# Side-chain swaps in a nanobody designed against TorD

The target is the cytoplasmic chaperone TorD from Pseudomonadota.

Target sequence: MSTEITPFEALLQIVDAAGSQSKLAAALGVSSTAAWKWVQSSKRLPAEYVLTAERLYGVSRHDLRPDIYPRDYPPAGKLGRKRRDSHRLCEAAK

Starting nanobody, numbered sequentially rather than by an antibody scheme: AVQLQASGGGFVQPGGSLRLSCAASGFTFSDYTMGWFRQAPGKEREFVSYISSKLGFTYYEDSVKGRFTISRDNSKNTVYLQMNSLRAEDTATYYCAAARLWSRNAGKYDYWGQGTQVTVSS

All structures and binding outcomes described here are computed predictions, not measurements.

## 1. K54A

Swapping K54 in the binder's CDR2 for alanine is expected to hurt. A54 keeps the backbone hydrogen bond to target D16 and rests against that residue, but the binder shifts. Its W102 gains contact with D16, while its L55 loses target G19. The starting design remains the parent.

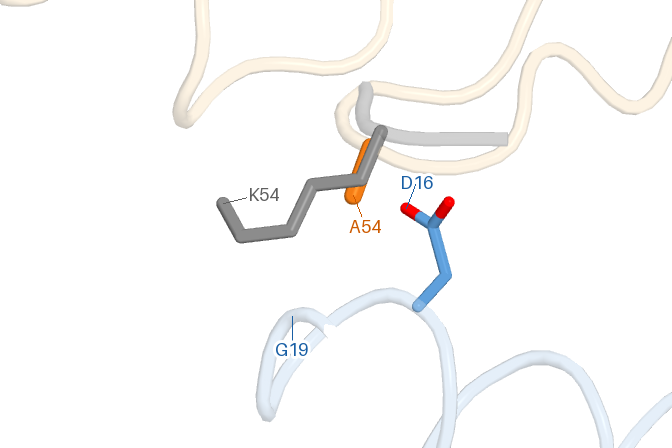
K54A near target D16 and G19, with the old binder laid onto the new pose (old side chain gray, new one orange, target residues blue). In every panel, a dashed line is a polar contact in that particular model; a bond that most other predictions lack is treated as absent in the text.

## 2. S53P and K108Y

Predicted binding is stronger with S53P in CDR2 and K108Y in CDR3, and this mutant becomes the parent. P53 gives up serine's hydrogen bonds to target D16, while Y108 just grazes target D85, where lysine had no steady partner. The binder resettles: Y50 hydrogen-bonds to target E9, F57 reaches target V15 and W102 meets D16, although L101 loses its packing against target Q13 and V59. The gain may come from this repositioning, but neither swap can be credited alone.

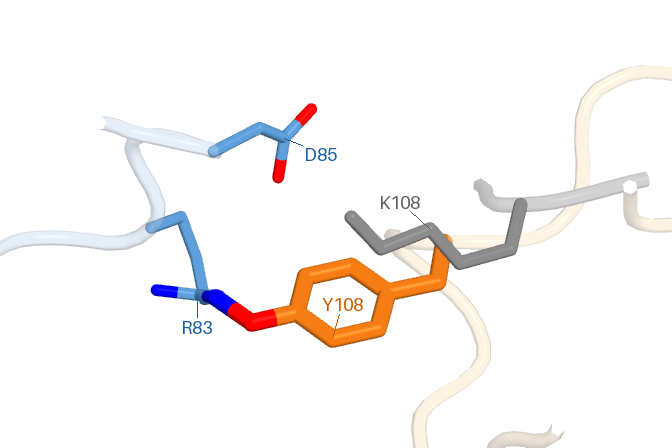
K108Y beside target R83 and D85.

## 3. L55D

L55D in CDR2 is predicted to be very damaging. The parent's leucine lies against target V15, D16 and G19 and makes a backbone hydrogen bond to D16, whereas the mutant cannot be placed reliably. Aspartate removes a nonpolar surface and puts a negative charge beside the acidic D16, and either could account for the loss.

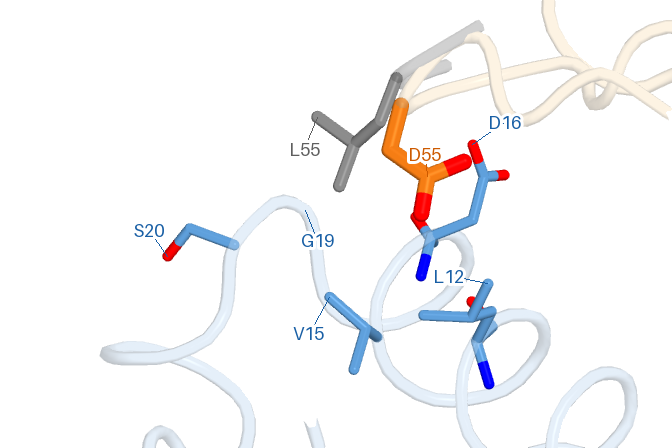
L55D laid onto the parent's pose, near target L12, V15, D16, G19 and S20.

## 4. P53R and L55R

Together, P53R and L55R make predicted binding much weaker. No dependable pose emerges to replace the parent's, in which P53 brushes target D16 and L55 covers target V15, D16 and G19. Positive charge near D16 appears insufficient to make up for the lost leucine and proline, though the effects of the two swaps cannot be separated.

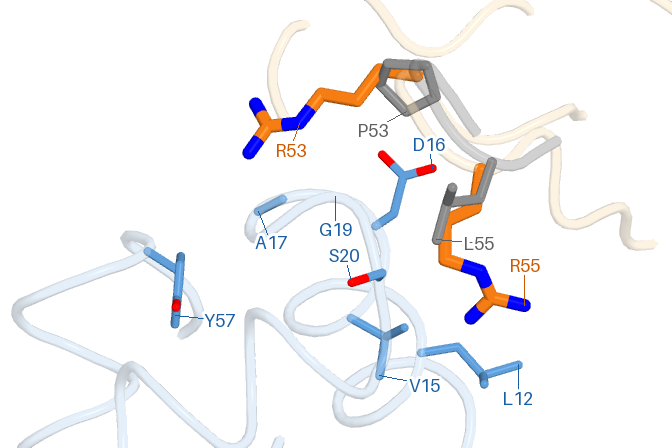
P53R and L55R laid onto the parent's pose, with target residues including V15, D16, A17 and G19.

## 5. F57R and L101Y

The pairing of F57R in CDR2 with L101Y in CDR3 is expected to hurt badly. Y101 sits against target Q13, G58 and V59, a fuller contact than leucine makes. However, R57 retains only target L12 from the L12, V15 and D16 patch under phenylalanine, and binder Y50 loses its hydrogen bond to target E9 as the pose moves. The losses in CDR2 plausibly outweigh anything tyrosine adds.

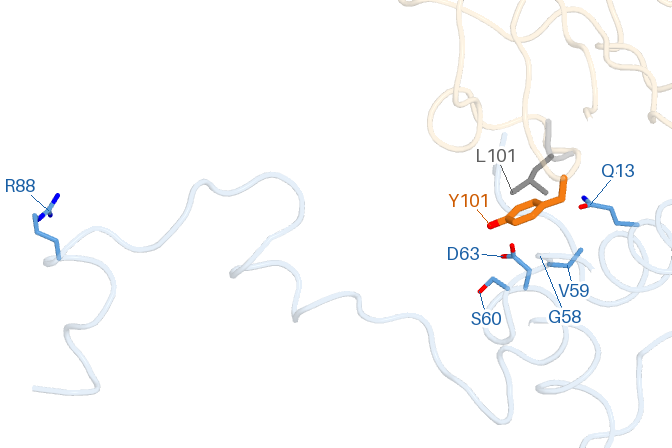
L101Y among target residues including Q13, G58, V59 and D63.

## 6. F57I and W102F

The mutant carrying F57I and W102F has weaker predicted binding. I57 holds target L12 but leaves V15 and D16. In CDR3, F102 keeps target L12 and Q13, including the backbone hydrogen bond to Q13, but lacks tryptophan's contacts with E9 and D16. Both smaller side chains cover less of the target helix, though the cost cannot be assigned to either.

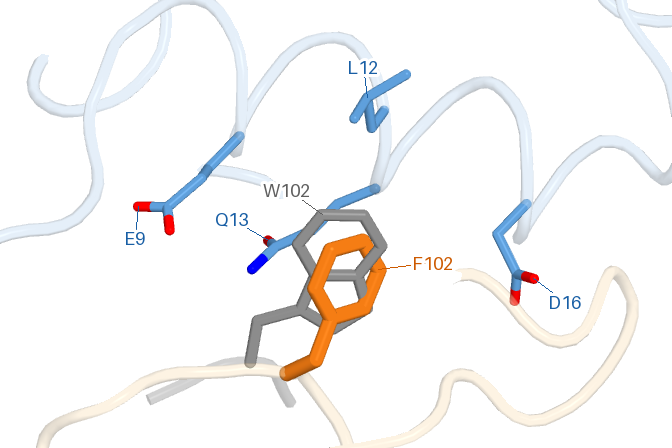
W102F with target E9, L12, Q13 and D16.

## 7. W102L

W102L is predicted to be advantageous and is carried forward. Leucine preserves the contacts with target L12 and Q13 and the backbone hydrogen bond to Q13, while shedding tryptophan's packing against E9 and D16. In the adjusted pose, binder Y50, P53 and L101 settle against target E9, D16 and Q13, respectively, and binder K54 eases away from D16. A compact nonpolar residue may let the surrounding loops fit better.

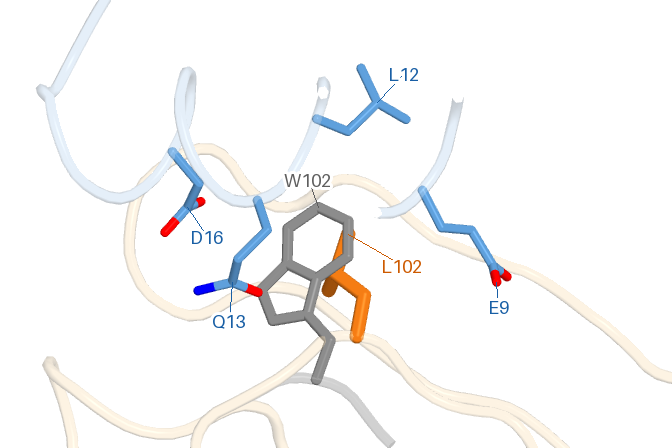
W102L with target E9, L12, Q13 and D16.

## 8. S52T

The CDR2 swap S52T is expected to help, giving a new parent. Like serine, threonine touches target D16 and hydrogen-bonds to it. The binder shifts so that its L102 trades target L12 for I5, while its P53 and L101 loosen their contacts. These changes do not clearly explain the gain, although threonine's branched side chain may hold the hydroxyl more steadily.

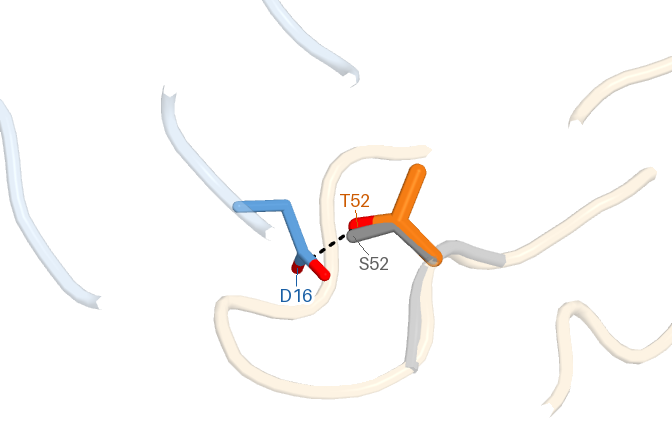
S52T beside target D16, with the old binder laid onto the new pose.

## 9. F57L and L101F

Predicted binding is far weaker when F57L is combined with L101F. F101 leans on target Q13, which leucine only skims, but L57 keeps just target L12 and loses V15 and D16. The pose changes, and the hydrogen bond from binder Y50 to target E9 disappears. As in mutant 5, an aromatic residue at 101 does not rescue a binder lacking F57.

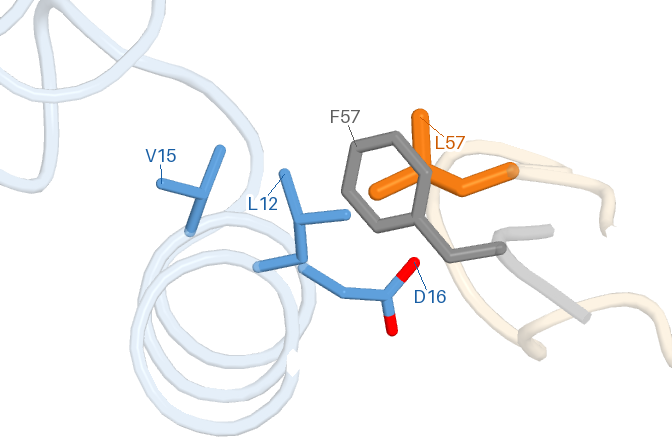
F57L with target L12, V15 and D16.

## 10. Y50L

Y50L in CDR2 is predicted to be severely damaging. Tyrosine lies against target E9 and hydrogen-bonds to it, whereas leucine makes no lasting contact with the target. Binder Y59 picks up a contact with E9 as binder L102 loses one. The likely cause is that leucine has neither the reach nor the hydroxyl to engage this carboxylate.

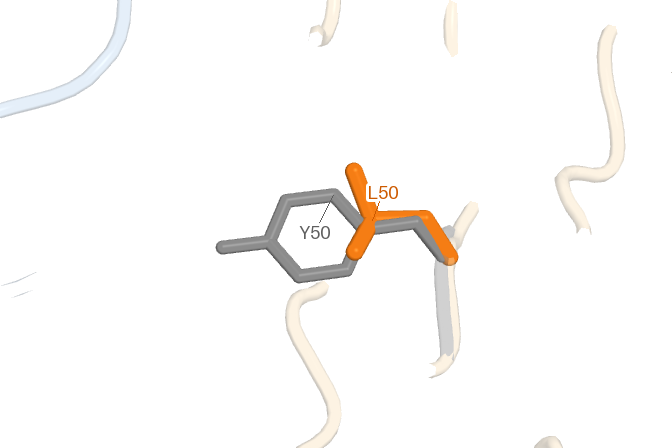
Y50L with the old binder laid onto the new pose and no target residue near enough to be drawn.

## 11. F57R

On its own, F57R is expected to hurt greatly. Arginine again touches target L12 without covering V15 or D16. The displaced binder gains contacts from L101 to target Q13 and from N105 to target T3, but loses Y50's hydrogen bond to target E9 and L102's contact with target I5. A flexible, charged side chain seems a poor substitute for a flat ring on this partly nonpolar patch.

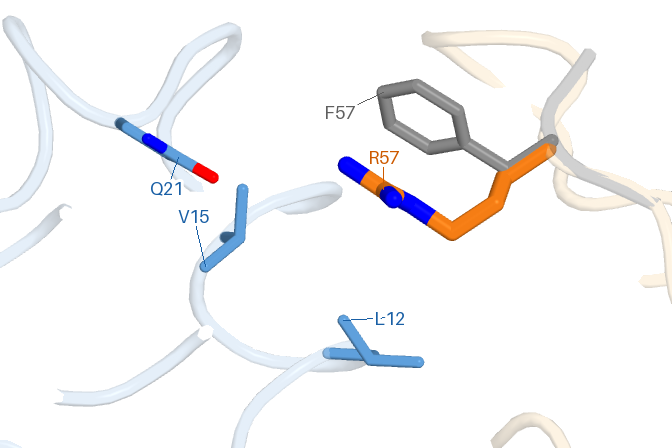
F57R near target L12, V15 and Q21, with the old binder laid onto the new pose.

## 12. P53N and L101R

With P53N and L101R, predicted binding is much weaker. N53 only brushes target D16, as proline does, while R101 replaces leucine's glancing contacts with a salt bridge to target D63. In the shifted pose, binder K54 also hydrogen-bonds to the backbone of target A17. These added contacts do not explain the decline, and either swap could be responsible.

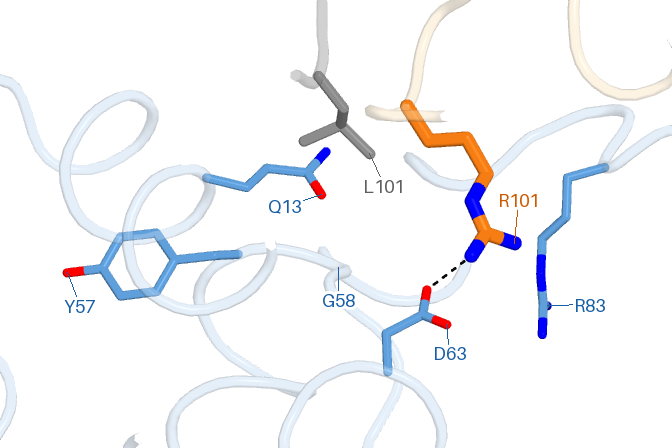
L101R among target Q13, Y57, G58, D63 and R83.

## 13. K54N

K54N is predicted to be tolerated, with essentially no change, so the parent keeps lysine. Asparagine retains the existing contacts with target D16 and adds hydrogen bonds to its backbone and side chain. Binder S103 and R104 also gain hydrogen bonds to the backbone of target T3. The extra bonds bring no net benefit, perhaps because polar groups must give up water to form them.

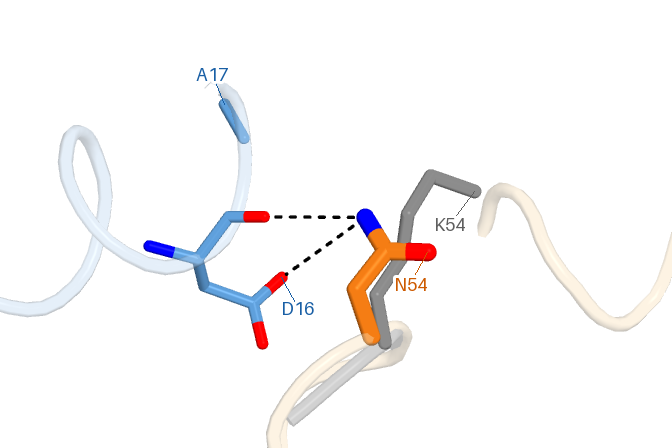
K54N beside target D16 and A17, with the old binder laid onto the new pose.

## 14. F57K and S103F

Combining F57K with the CDR3 swap S103F is predicted to be highly damaging. In the parent, F57 covers target L12, V15 and D16, and S103 lightly touches target I5. The mutant's position on the target is uncertain. Losing the ring at 57 is a plausible cause, but a bulky F103 may also contribute.

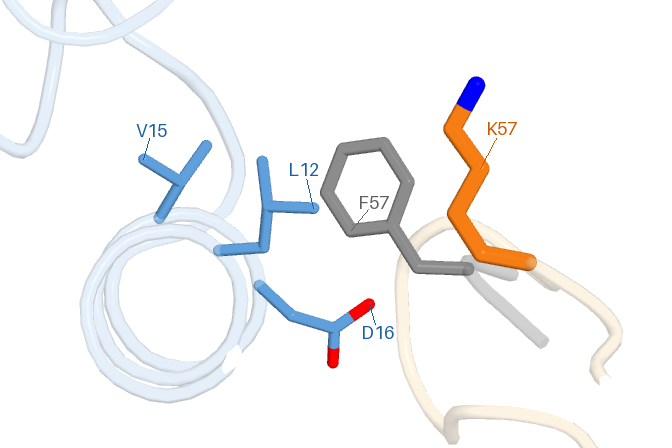
F57K with target L12, V15 and D16.

## 15. F57L

F57L alone leaves predicted binding far weaker. The binder moves, and leucine reaches target L12 but no longer V15 or D16. This swap is therefore enough to cause a large loss without the L101F of mutant 9. Nonpolar character appears insufficient here without the breadth of phenylalanine's ring.

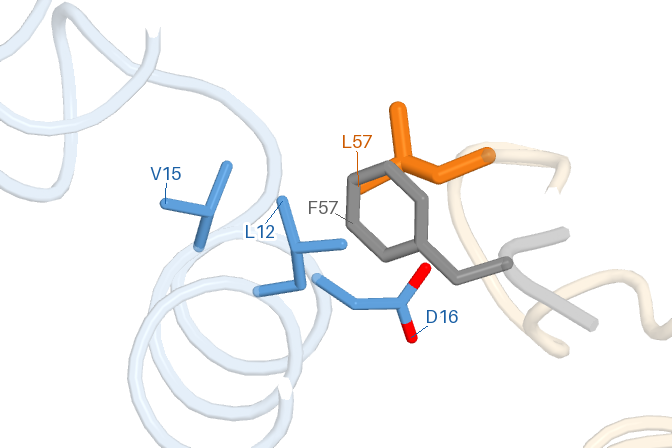
F57L beside target L12, V15 and D16.

## 16. P53L

P53L is expected to hurt substantially. Where proline only skims target D16, leucine presses against it and makes a backbone hydrogen bond, and binder K54 gains a hydrogen bond to the backbone of target A17. The contacts thus do not account for the outcome. Proline's value may lie in restricting the shape of CDR2.

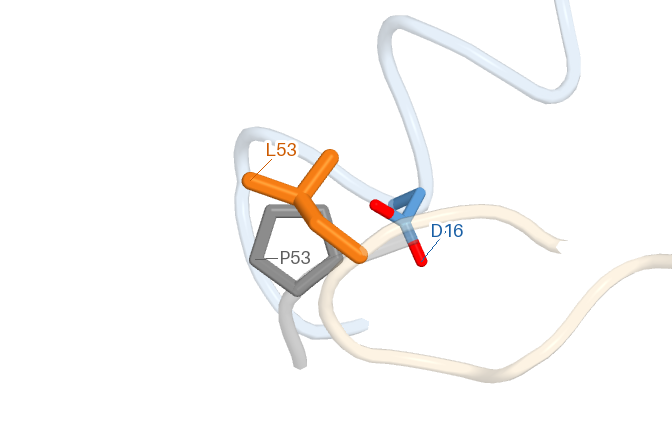
P53L beside target D16.

## 17. T52E

Predicted binding is much weaker for T52E. The parent's threonine fits against target D16 and hydrogen-bonds to it, but the mutant adopts no convincing pose. Glutamate is longer and negatively charged, so crowding and repulsion from D16 are both plausible.

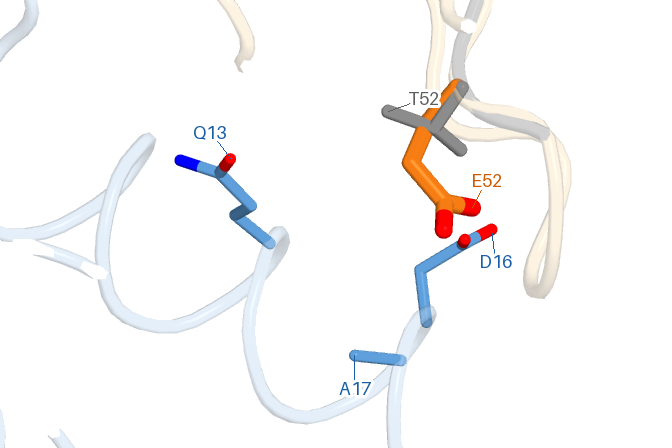
T52E laid onto the parent's pose, near target Q13, D16 and A17.

## 18. R104N

The CDR3 swap R104N is predicted to be very damaging. Arginine forms a salt bridge with target E9 and a hydrogen bond to the backbone of target E4. Asparagine makes neither and merely grazes target T3 in an altered pose. Arginine's length and positive charge probably allow it to link the target's N-terminal loop with the adjoining helix.

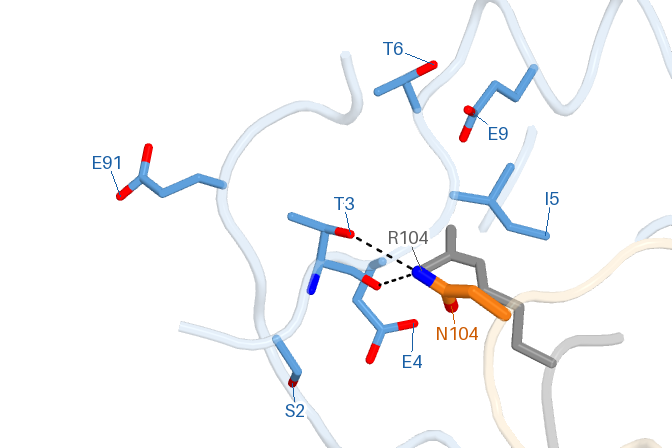
R104N with target residues including T3, E4, I5, T6 and E9.

## 19. T52K

T52K is expected to hurt severely. It removes the hydroxyl that bonds to target D16, and no reliable arrangement of the complex is found. Since lysine, like glutamate, fares poorly despite a charge that complements D16, small size and hydrogen-bond geometry probably matter more here than charge.

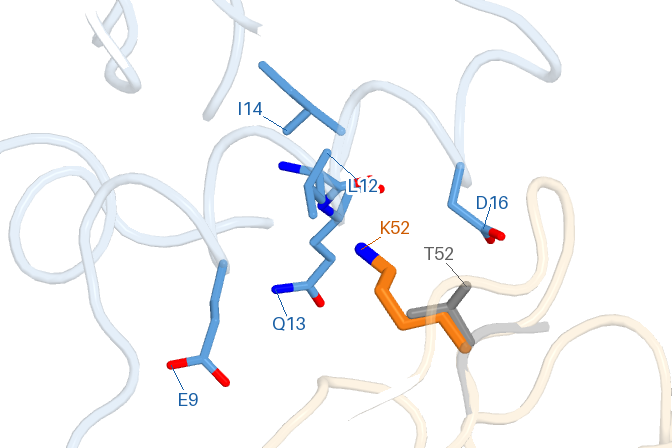
T52K laid onto the parent's pose, near target E9, L12, Q13, I14 and D16.

## The resulting design

The best design is mutant 8, which carries S52T, S53P, W102L and K108Y. Its predicted binding is far stronger than that of the starting nanobody, and its interface is modelled with confidence.

Final sequence: AVQLQASGGGFVQPGGSLRLSCAASGFTFSDYTMGWFRQAPGKEREFVSYITPKLGFTYYEDSVKGRFTISRDNSKNTVYLQMNSLRAEDTATYYCAAARLLSRNAGYYDYWGQGTQVTVSS

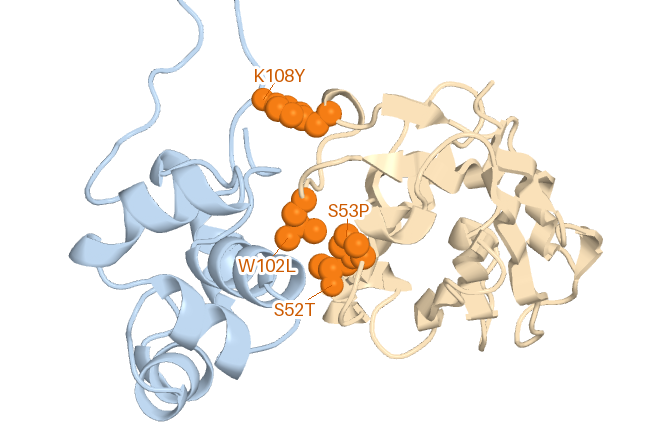
The whole final complex, with the target pale blue, the binder pale orange and side chains that differ from the start as orange spheres.

## What the target wants from a binder

The predictions favor a binder that engages the acidic target residues E9 and D16 while covering the helix surface around them. At E9, they favor the hydroxyl-bearing ring of binder Y50 and the long, positive R104. At D16, they favor a small hydroxyl residue at binder position 52, threonine over serine, supported by backbone hydrogen bonds from positions 54 and 55. Lysine and asparagine serve about equally at 54, and alanine less well.

For nonpolar contact, the predictions favor binder F57 over target L12 and V15, and binder L55 beside target V15 and G19. Leucine is preferred to tryptophan at binder position 102, next to target I5, E9 and Q13. Proline is favored at binder position 53 despite little direct contact, while the separate contribution of Y108 is unknown.

The swaps to avoid, on these predictions, are those that remove the ring at 57, place long charged residues at 52, introduce charge at 55, or strip Y50 or R104 of the groups that reach target E9. Larger residues at binder position 101 appear only in poorly performing double mutants, so their own effect is unresolved. Extra contacts alone are an unreliable guide, since K54N adds them with no predicted benefit and P53L adds them at a large predicted cost.